The surface this binder covers on its target, a TfoX/Sxy family protein from Rhodospirillales, is a patch of mostly hydrophobic strands and loops, bordered by charged side chains and the end of a helix. The binder is a helical miniprotein of 83 residues. All structures and effects on binding described here come from calculation, not from experiment.

Target sequence: MAISDEFRDFIAESLAPLGNVGLRRMFSGAGVFQGDLMFGLVADDTLYFKVDEATRGDFEAAGCRQFTYRARGRDNALGFWQVPDTLLDDSDELCRWARLAIDVAFRARAKAQPKGRAKAGVAKPKAEVKATSKPKAKAKPARGK

Starting binder: MSDEELVERIVEELYKKYGGNFDKIVDKIEEVAEKEVKNPATRKYAVDTINEGVAFYKGKEALRYILRKFIKDGIFDLRKLLQ

In silico complex, binder last:
């Protein structure tokens, strides 16, 4: 098993201050999500966070390694890097690094969605209000109350 | 047709076409994504998504993970996979 119950519970509790964080078991490990946004993973009770060029330096300076796996007859890598062990003892700092990983994941998805931005903006609301009014048609300037 | 129905149809058709050969199916998905997606950031995201699915899922479940994200994020028209 790629994640123990004890490690899963420990990570979930440590990251709880971020809000809406959950771990989802997969065939060979677990994904770490905020909502539906995967920003980390666990394999063999080892925590990894999503990394891009802006954040990679901190992981390299700490001596951390990139997640790799074997598939289709070759070695492959994902853009996830091992979290320094010292952060597992410091929930506040772990959460700070996690927020950076969430930002990395969010930006990658946003850049990939040329049209999905309009969809995301519409999907947010107490939609009932937006469904009943047409912004261009609300020409009632003086109606206070 | 719902997004889930489309995903399931594509998974079943790809397995049928390639005789259940998962590696060939993944190669096809990657080939079509690279052909259909012109924006480099979108293409990288698509390839990263494929690699995530392969890394953590097996067989049809890996394909479902990949295709659900492609639909959700509007990566390309998934019906191109059936051509």
């Amino acid at each position: 098993m790629a994640i123990s119950d004890e490690f899963r519970d420990f990570i979930a509790e440590s990251l709880a201050p971020l809000g809406n964080v959950g771990l989802r078991r997969m065939f060979s490990g677990a994904g770490v999500f905020q909502g539906d946004l995967m920003f980390g993973l666990v394999a063999d009770d080892t925590l990894y966070f999503k990394v891009d060029e802006a954040t990679r330096g901190d992981f390299e300076a700490a001596g951390c390694r990139q997640f790799t796996y074997r598939a289709r007859g070759r070695d492959n890598a994902l853009g996830f890097w091992q979290v320094p062990d010292t952060l597992l003892d410091d929930s506040d700092e772990l959460c700070r690094w996690a927020r950076l990983a969430i930002d990395v994941a969010f930006r990658a998805r946003a850049k990939a969605q040329p049209k999905g931005r309009a969809k995301a903006g519409v999907a947010k609301p107490k939609a009932e209000v937006k469904a009943t009014s047409k912004p261009k048609a609300k020409a009632k300037p003086a109606r206070g109350k | 047709m719902s997004d889930e129905e489309l995903v399931e149809r594509i998974v079943e058709e790809l397995y049928k076409k390639y005789g259940g050969n998962f590696d060939k199916i993944v190669d096809k998905i990657e080939e079509v994504a690279e052909k259909e997606v012109k924006n480099p950031a979108t293409r990288k995201y698509a390839v990263d998504t494929i690699n995530e699915g392969v890394a953590f899922y097996k067989g049809k479940e890996a394909l479902r993970y990949i295709l659900r994200k492609f639909i959700k994020d509007g990566i390309f028209d998934l019906r191109k996979l059936l051509q």

At the start, binder helix 3 lays Ala55 against target Tyr69, sets Phe56 among target Met26, Leu41, Phe67 and Leu78, and rests Tyr45 on the target helix. Binder helix 2 meets target Arg72, while helix 4 reaches target Asp36, Arg109 and Gln113. Each round mutates the parent sequence, the best design so far, and is compared with it.

What happens when the binder takes Y45Q, F56Y and K72S together?

Prediction: The variant scores far below the parent sequence, and no reliable bound arrangement emerges. The mutations remove the ring lying on target Ala108, Arg109 and Ala112, add a hydroxyl in hydrophobic surroundings, and take away the lysine paired with target Asp36. Any of these could be costly, and this round cannot separate them.

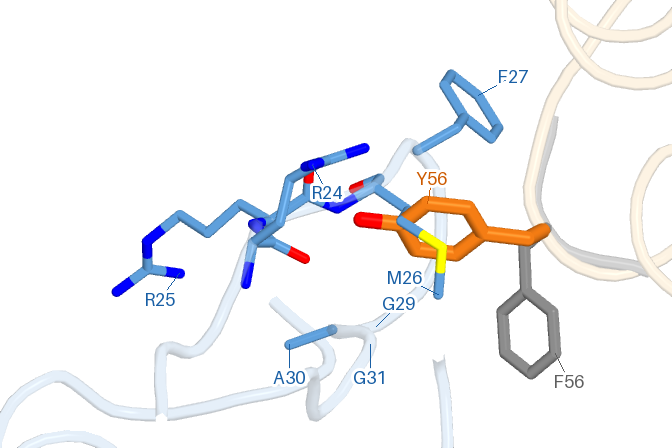
F56Y laid onto the earlier pose near target Met26, Phe27 and Ala30, with the old side chain gray, the new one orange and target residues blue. Each close-up shows one of several predicted models, with close polar atoms joined by dashes; the text counts only contacts that most of the models share.

How does E30Q, in binder helix 2, fare?

Prediction: It scores about level with the parent sequence and is not kept. The salt bridge to target Arg72 becomes a hydrogen bond, which may suffice because binder Asp27 still offers that arginine a negative charge. Elsewhere, binder Lys72 comes near the similarly charged target Arg109.

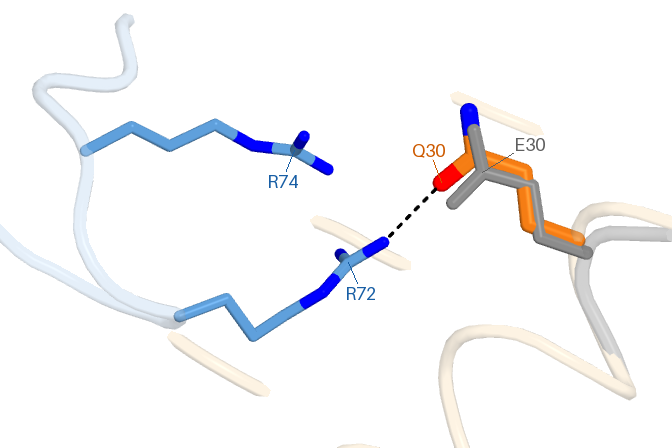
E30Q beside target Arg72 and Arg74.

What does I75M do in a binder loop?

Prediction: The modelled interface is essentially unchanged, and the parent sequence stays. Isoleucine and methionine both only graze target Ala112, so exchanging them probably has little to act on.

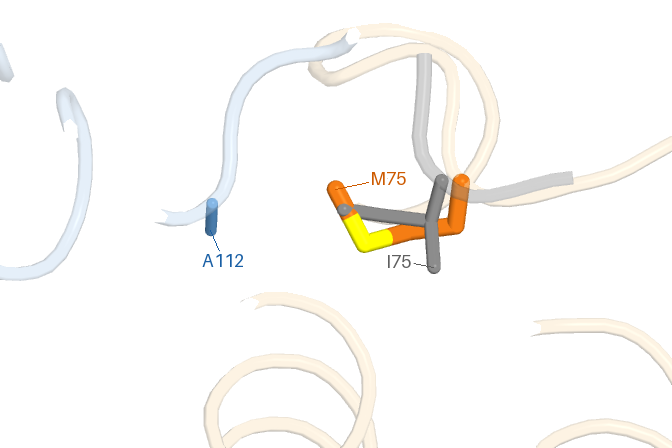
I75M near target Ala112.

What would you expect from A55F, in binder helix 3?

Prediction: The modelled interface improves, and A55F enters the parent sequence. Alanine reaches only target Tyr69, whereas phenylalanine also lies against target Ser28, Phe67 and Leu78, and its backbone hydrogen-bonds to that serine. Next door, binder Phe56 leaves target Phe67 and picks up target Ala30 and Met38. The likely gain is that the new ring covers hydrophobic surface that a methyl group cannot reach.

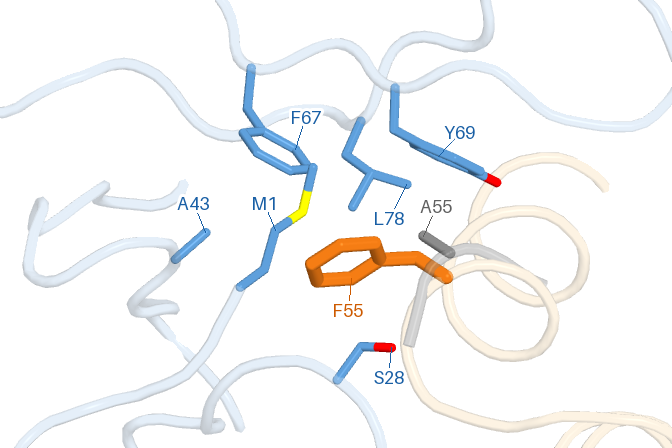
A55F among target Ser28, Phe67, Tyr69 and Leu78.

Where do D23E, F55A and D73M take the design?

Prediction: It scores below the parent sequence, so all three are dropped. Binder residue 55 shrinks back to touching only target Tyr69. Binder Glu23 still leans on target Arg72, and binder Met73 trades a hydrogen bond to target Gln113 for contact with target Ala112. Given the previous round, the missing ring is the likeliest cause, though the other mutations may contribute.

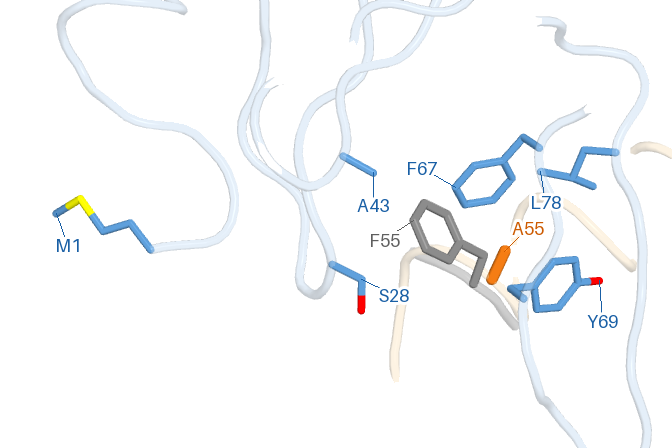
F55A among target Ser28, Phe67, Tyr69 and Leu78.

And Y15E, in binder helix 1?

Prediction: The variant scores about the same and is set aside. Neither side chain makes lasting contact with the target. Notice that binder Glu52 loses its salt bridge to target Lys50 in this model, at no evident cost.

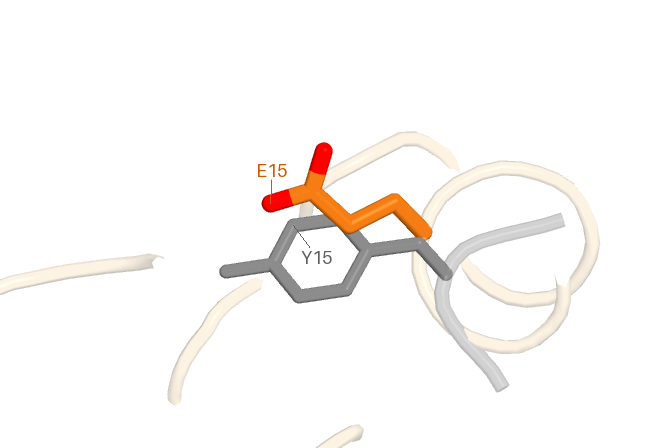
Y15E, with no target residue close enough to draw.

What follows from E52Y, in binder helix 3?

Prediction: The modelled interface deteriorates sharply, and glutamate stays. The glutamate touches target Met38 and pairs with target Lys50. Tyrosine keeps the first contact, replaces the salt bridge with a hydrogen bond and adds target Leu78 and Phe80, so touching more is no guarantee of scoring higher. Since the salt bridge looked dispensable a round ago, the ring's bulk or the loss of negative charge may be responsible, but the contacts do not settle it.

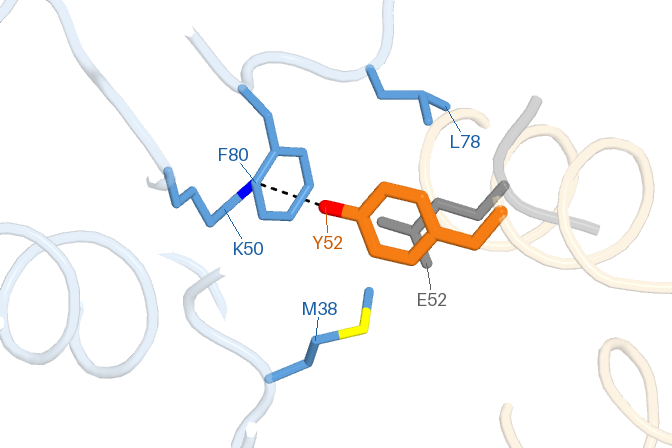
E52Y with target Met38, Lys50, Leu78 and Phe80.

How do D23E, V26L and T42I compare with the parent sequence?

Prediction: Together they score roughly level, and none is carried forward. Binder Glu23 adds a salt bridge to target Arg72, and binder Leu26 touches that arginine as valine does. Binder Ile42, like threonine, rests on target Ala112. Perhaps an extra ion pair at the rim gains little because it must compete with water.

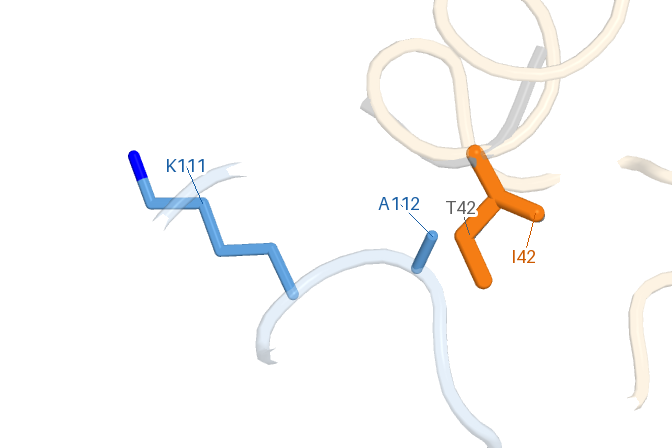
T42I beside target Lys111 and Ala112.

What if the mutation is F55I?

Prediction: This variant scores far below the parent sequence and is discarded. Isoleucine still reaches target Phe67, Tyr69 and Leu78 and keeps the backbone hydrogen bond to target Ser28, but no longer presses against that serine. Binder Asn51 also bonds to target Tyr69 through its side chain instead of its backbone. Hydrophobicity alone seems insufficient: a broad, flat ring apparently fits better than either a branched chain or a methyl group.

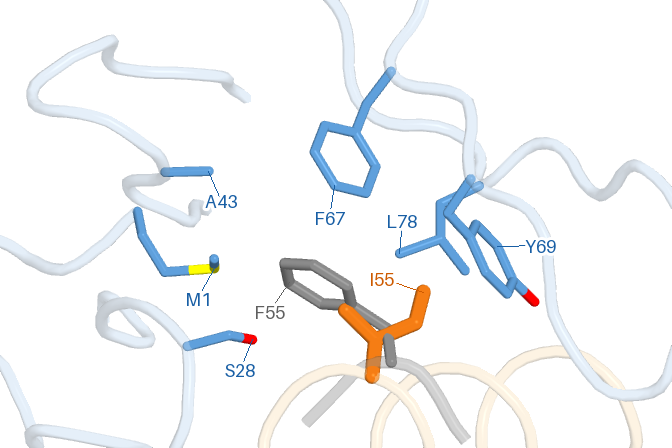
F55I among target Ser28, Phe67, Tyr69 and Leu78.

How does the design respond to D73S, in binder helix 4?

Prediction: The modelled interface holds about steady, and the parent sequence stands. Aspartate lies against target Arg109 and hydrogen-bonds to target Gln113, while serine touches target Ala112 instead. Some packing along binder helix 3 also lapses. These particular contacts appear to be negotiable.

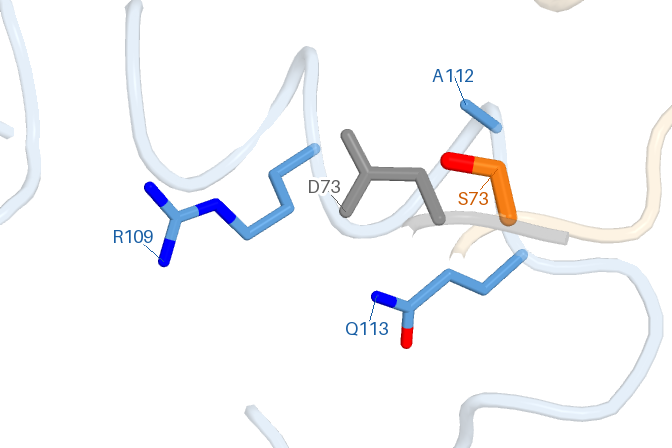
D73S near target Arg109, Ala112 and Gln113.

What comes of combining K16R, A41D and D48E?

Prediction: The combination scores above the parent sequence and replaces it. Binder residue 16 has no stable contact before or after. In binder helix 3, Asp41 settles against target Lys111, which alanine only brushes. Binder residue 48, which as aspartate just skims target Leu78, now forms a salt bridge with target Lys50, taking over from binder Glu52. Both acids sit by lysines, and glutamate's extra reach plausibly helps, but no single mutation can claim the gain.

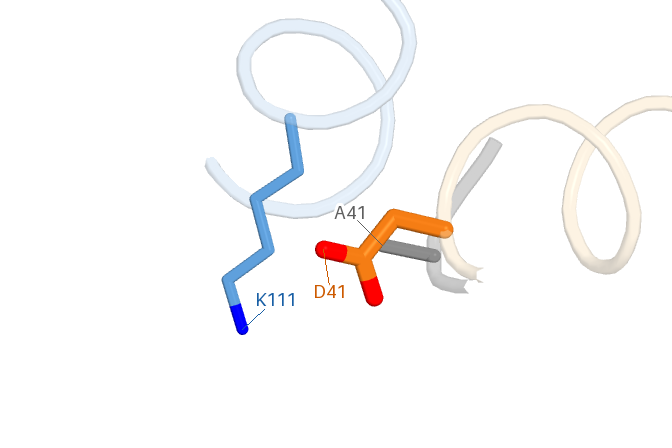
A41D beside target Lys111.

What about V37A, in a binder loop?

Prediction: The modelled interface improves, and V37A is carried forward. Neither valine nor alanine holds any steady contact with the target. Elsewhere, binder Tyr57 gains packing against target Phe27, and binder Asp73 gains a backbone hydrogen bond to target Gln113. A smaller loop residue might let the helices settle differently, but the contacts give no direct explanation.

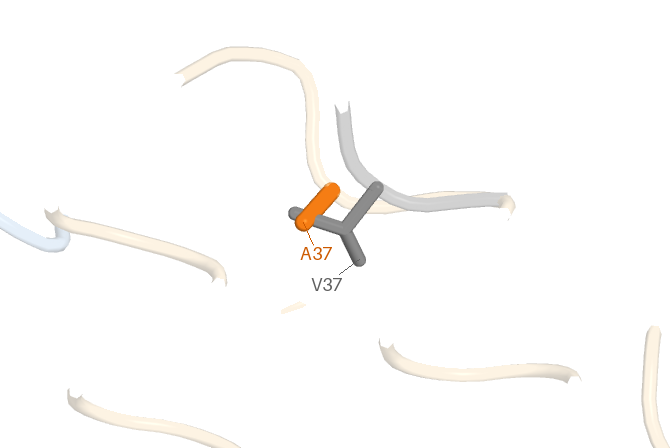
V37A, with no target residue near enough to show.

What is the effect of Y45S, in binder helix 3?

Prediction: It scores far below the parent sequence, so tyrosine remains. The ring spans target Ala108, Arg109 and Ala112, whereas serine reaches only the last, and the backbone bond from binder Asp73 to target Gln113 disappears. The small alanines probably leave a shallow face on the target helix that takes a large side chain to cover. This loss may also have contributed in the first round.

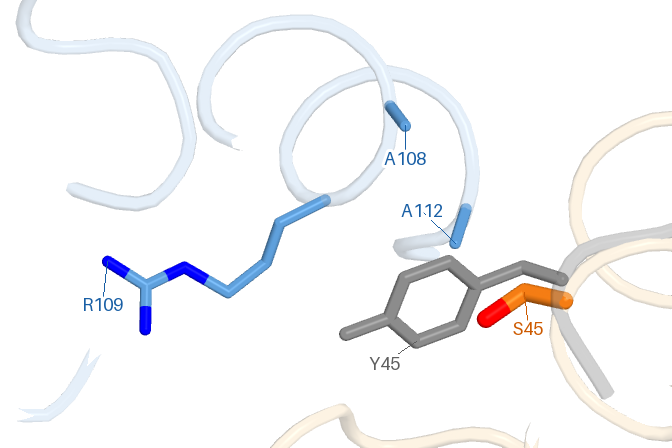
Y45S against target Ala108, Arg109 and Ala112.

Where does D41A leave the design?

Prediction: It scores about even with the parent sequence, which keeps its aspartate. Both side chains rest on target Lys111, so the charge seems unnecessary here. That points to D48E or K16R for the earlier joint gain, with D48E the likelier because it touches the target.

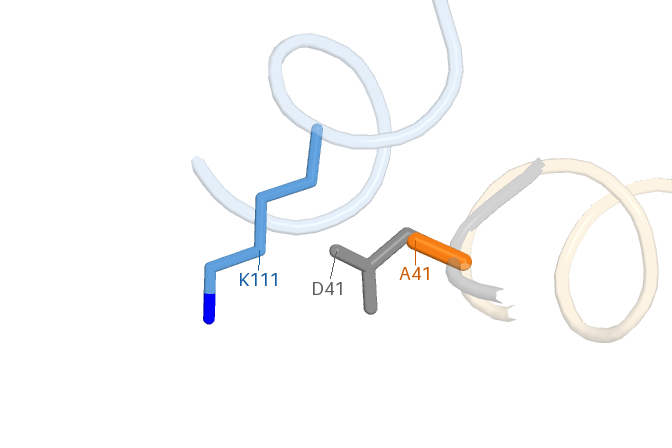
D41A beside target Lys111.

What does F56S bring to binder helix 3?

Prediction: The modelled interface deteriorates greatly, and the mutation is rejected. Phenylalanine nestles against target Met26, Ala30 and Met38, with backbone-to-backbone hydrogen bonds to target Phe27 and Ser28. Serine retains only the packing on target Met26 and the bond to target Phe27. Binder Tyr57 loses target Phe27, and binder Glu52 shifts back toward target Lys50. The ring probably both fills a hydrophobic hollow and steadies the backbone pairing.

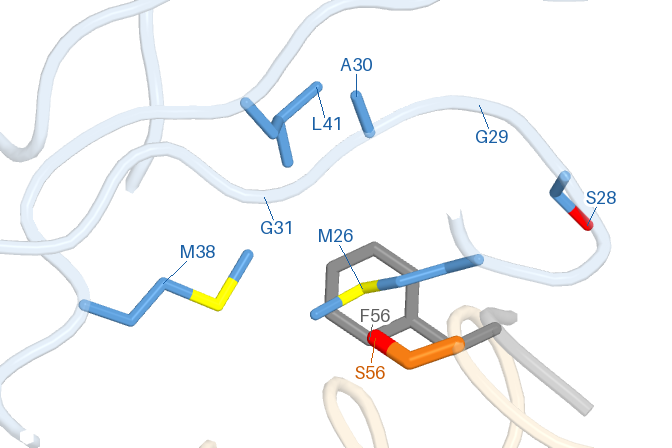
F56S among target Met26, Ser28, Ala30, Met38 and Leu41.

How does R9K, in binder helix 1, turn out?

Prediction: The modelled interface is much the same, and the parent sequence is retained. The swap preserves a positive charge at a position where neither residue consistently meets the target.

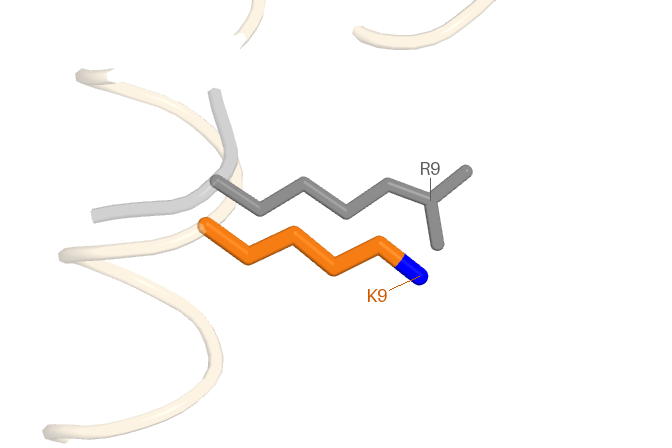
R9K, with no target residue within drawing range.

The best design overall carries K16R, V37A, A41D, D48E and A55F. It scores far above the starting binder, and its interface is predicted with confidence.

Final binder: MSDEELVERIVEELYRKYGGNFDKIVDKIEEVAEKEAKNPDTRKYAVETINEGVFFYKGKEALRYILRKFIKDGIFDLRKLLQ

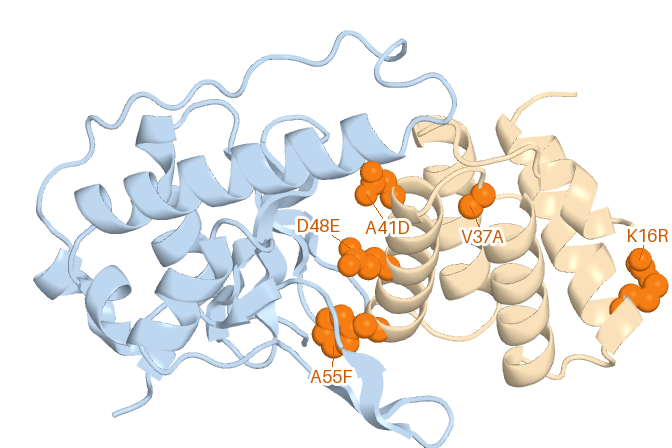
The whole final complex, with the target pale blue, the binder pale orange and side chains that differ from the start as orange spheres.

So what does this target want from a binder? The predictions favor aromatic side chains along binder helix 3: Phe55 against target Phe67, Tyr69 and Leu78; binder Phe56 against target Met26, Ala30 and Met38, with its backbone paired to the adjoining target loop; and binder Tyr45 across the target helix. They also favor glutamate at binder position 52, probably another at 48 to reach target Lys50, and alanine at binder position 37, for reasons that remain unclear.

The edge contacts with target Arg72, Lys111 and Gln113 appear more forgiving. What the predictions advise against is shrinking binder position 45 or 56 to serine, replacing the ring at 55 with a small or branched side chain, and putting a bulky tyrosine at 52.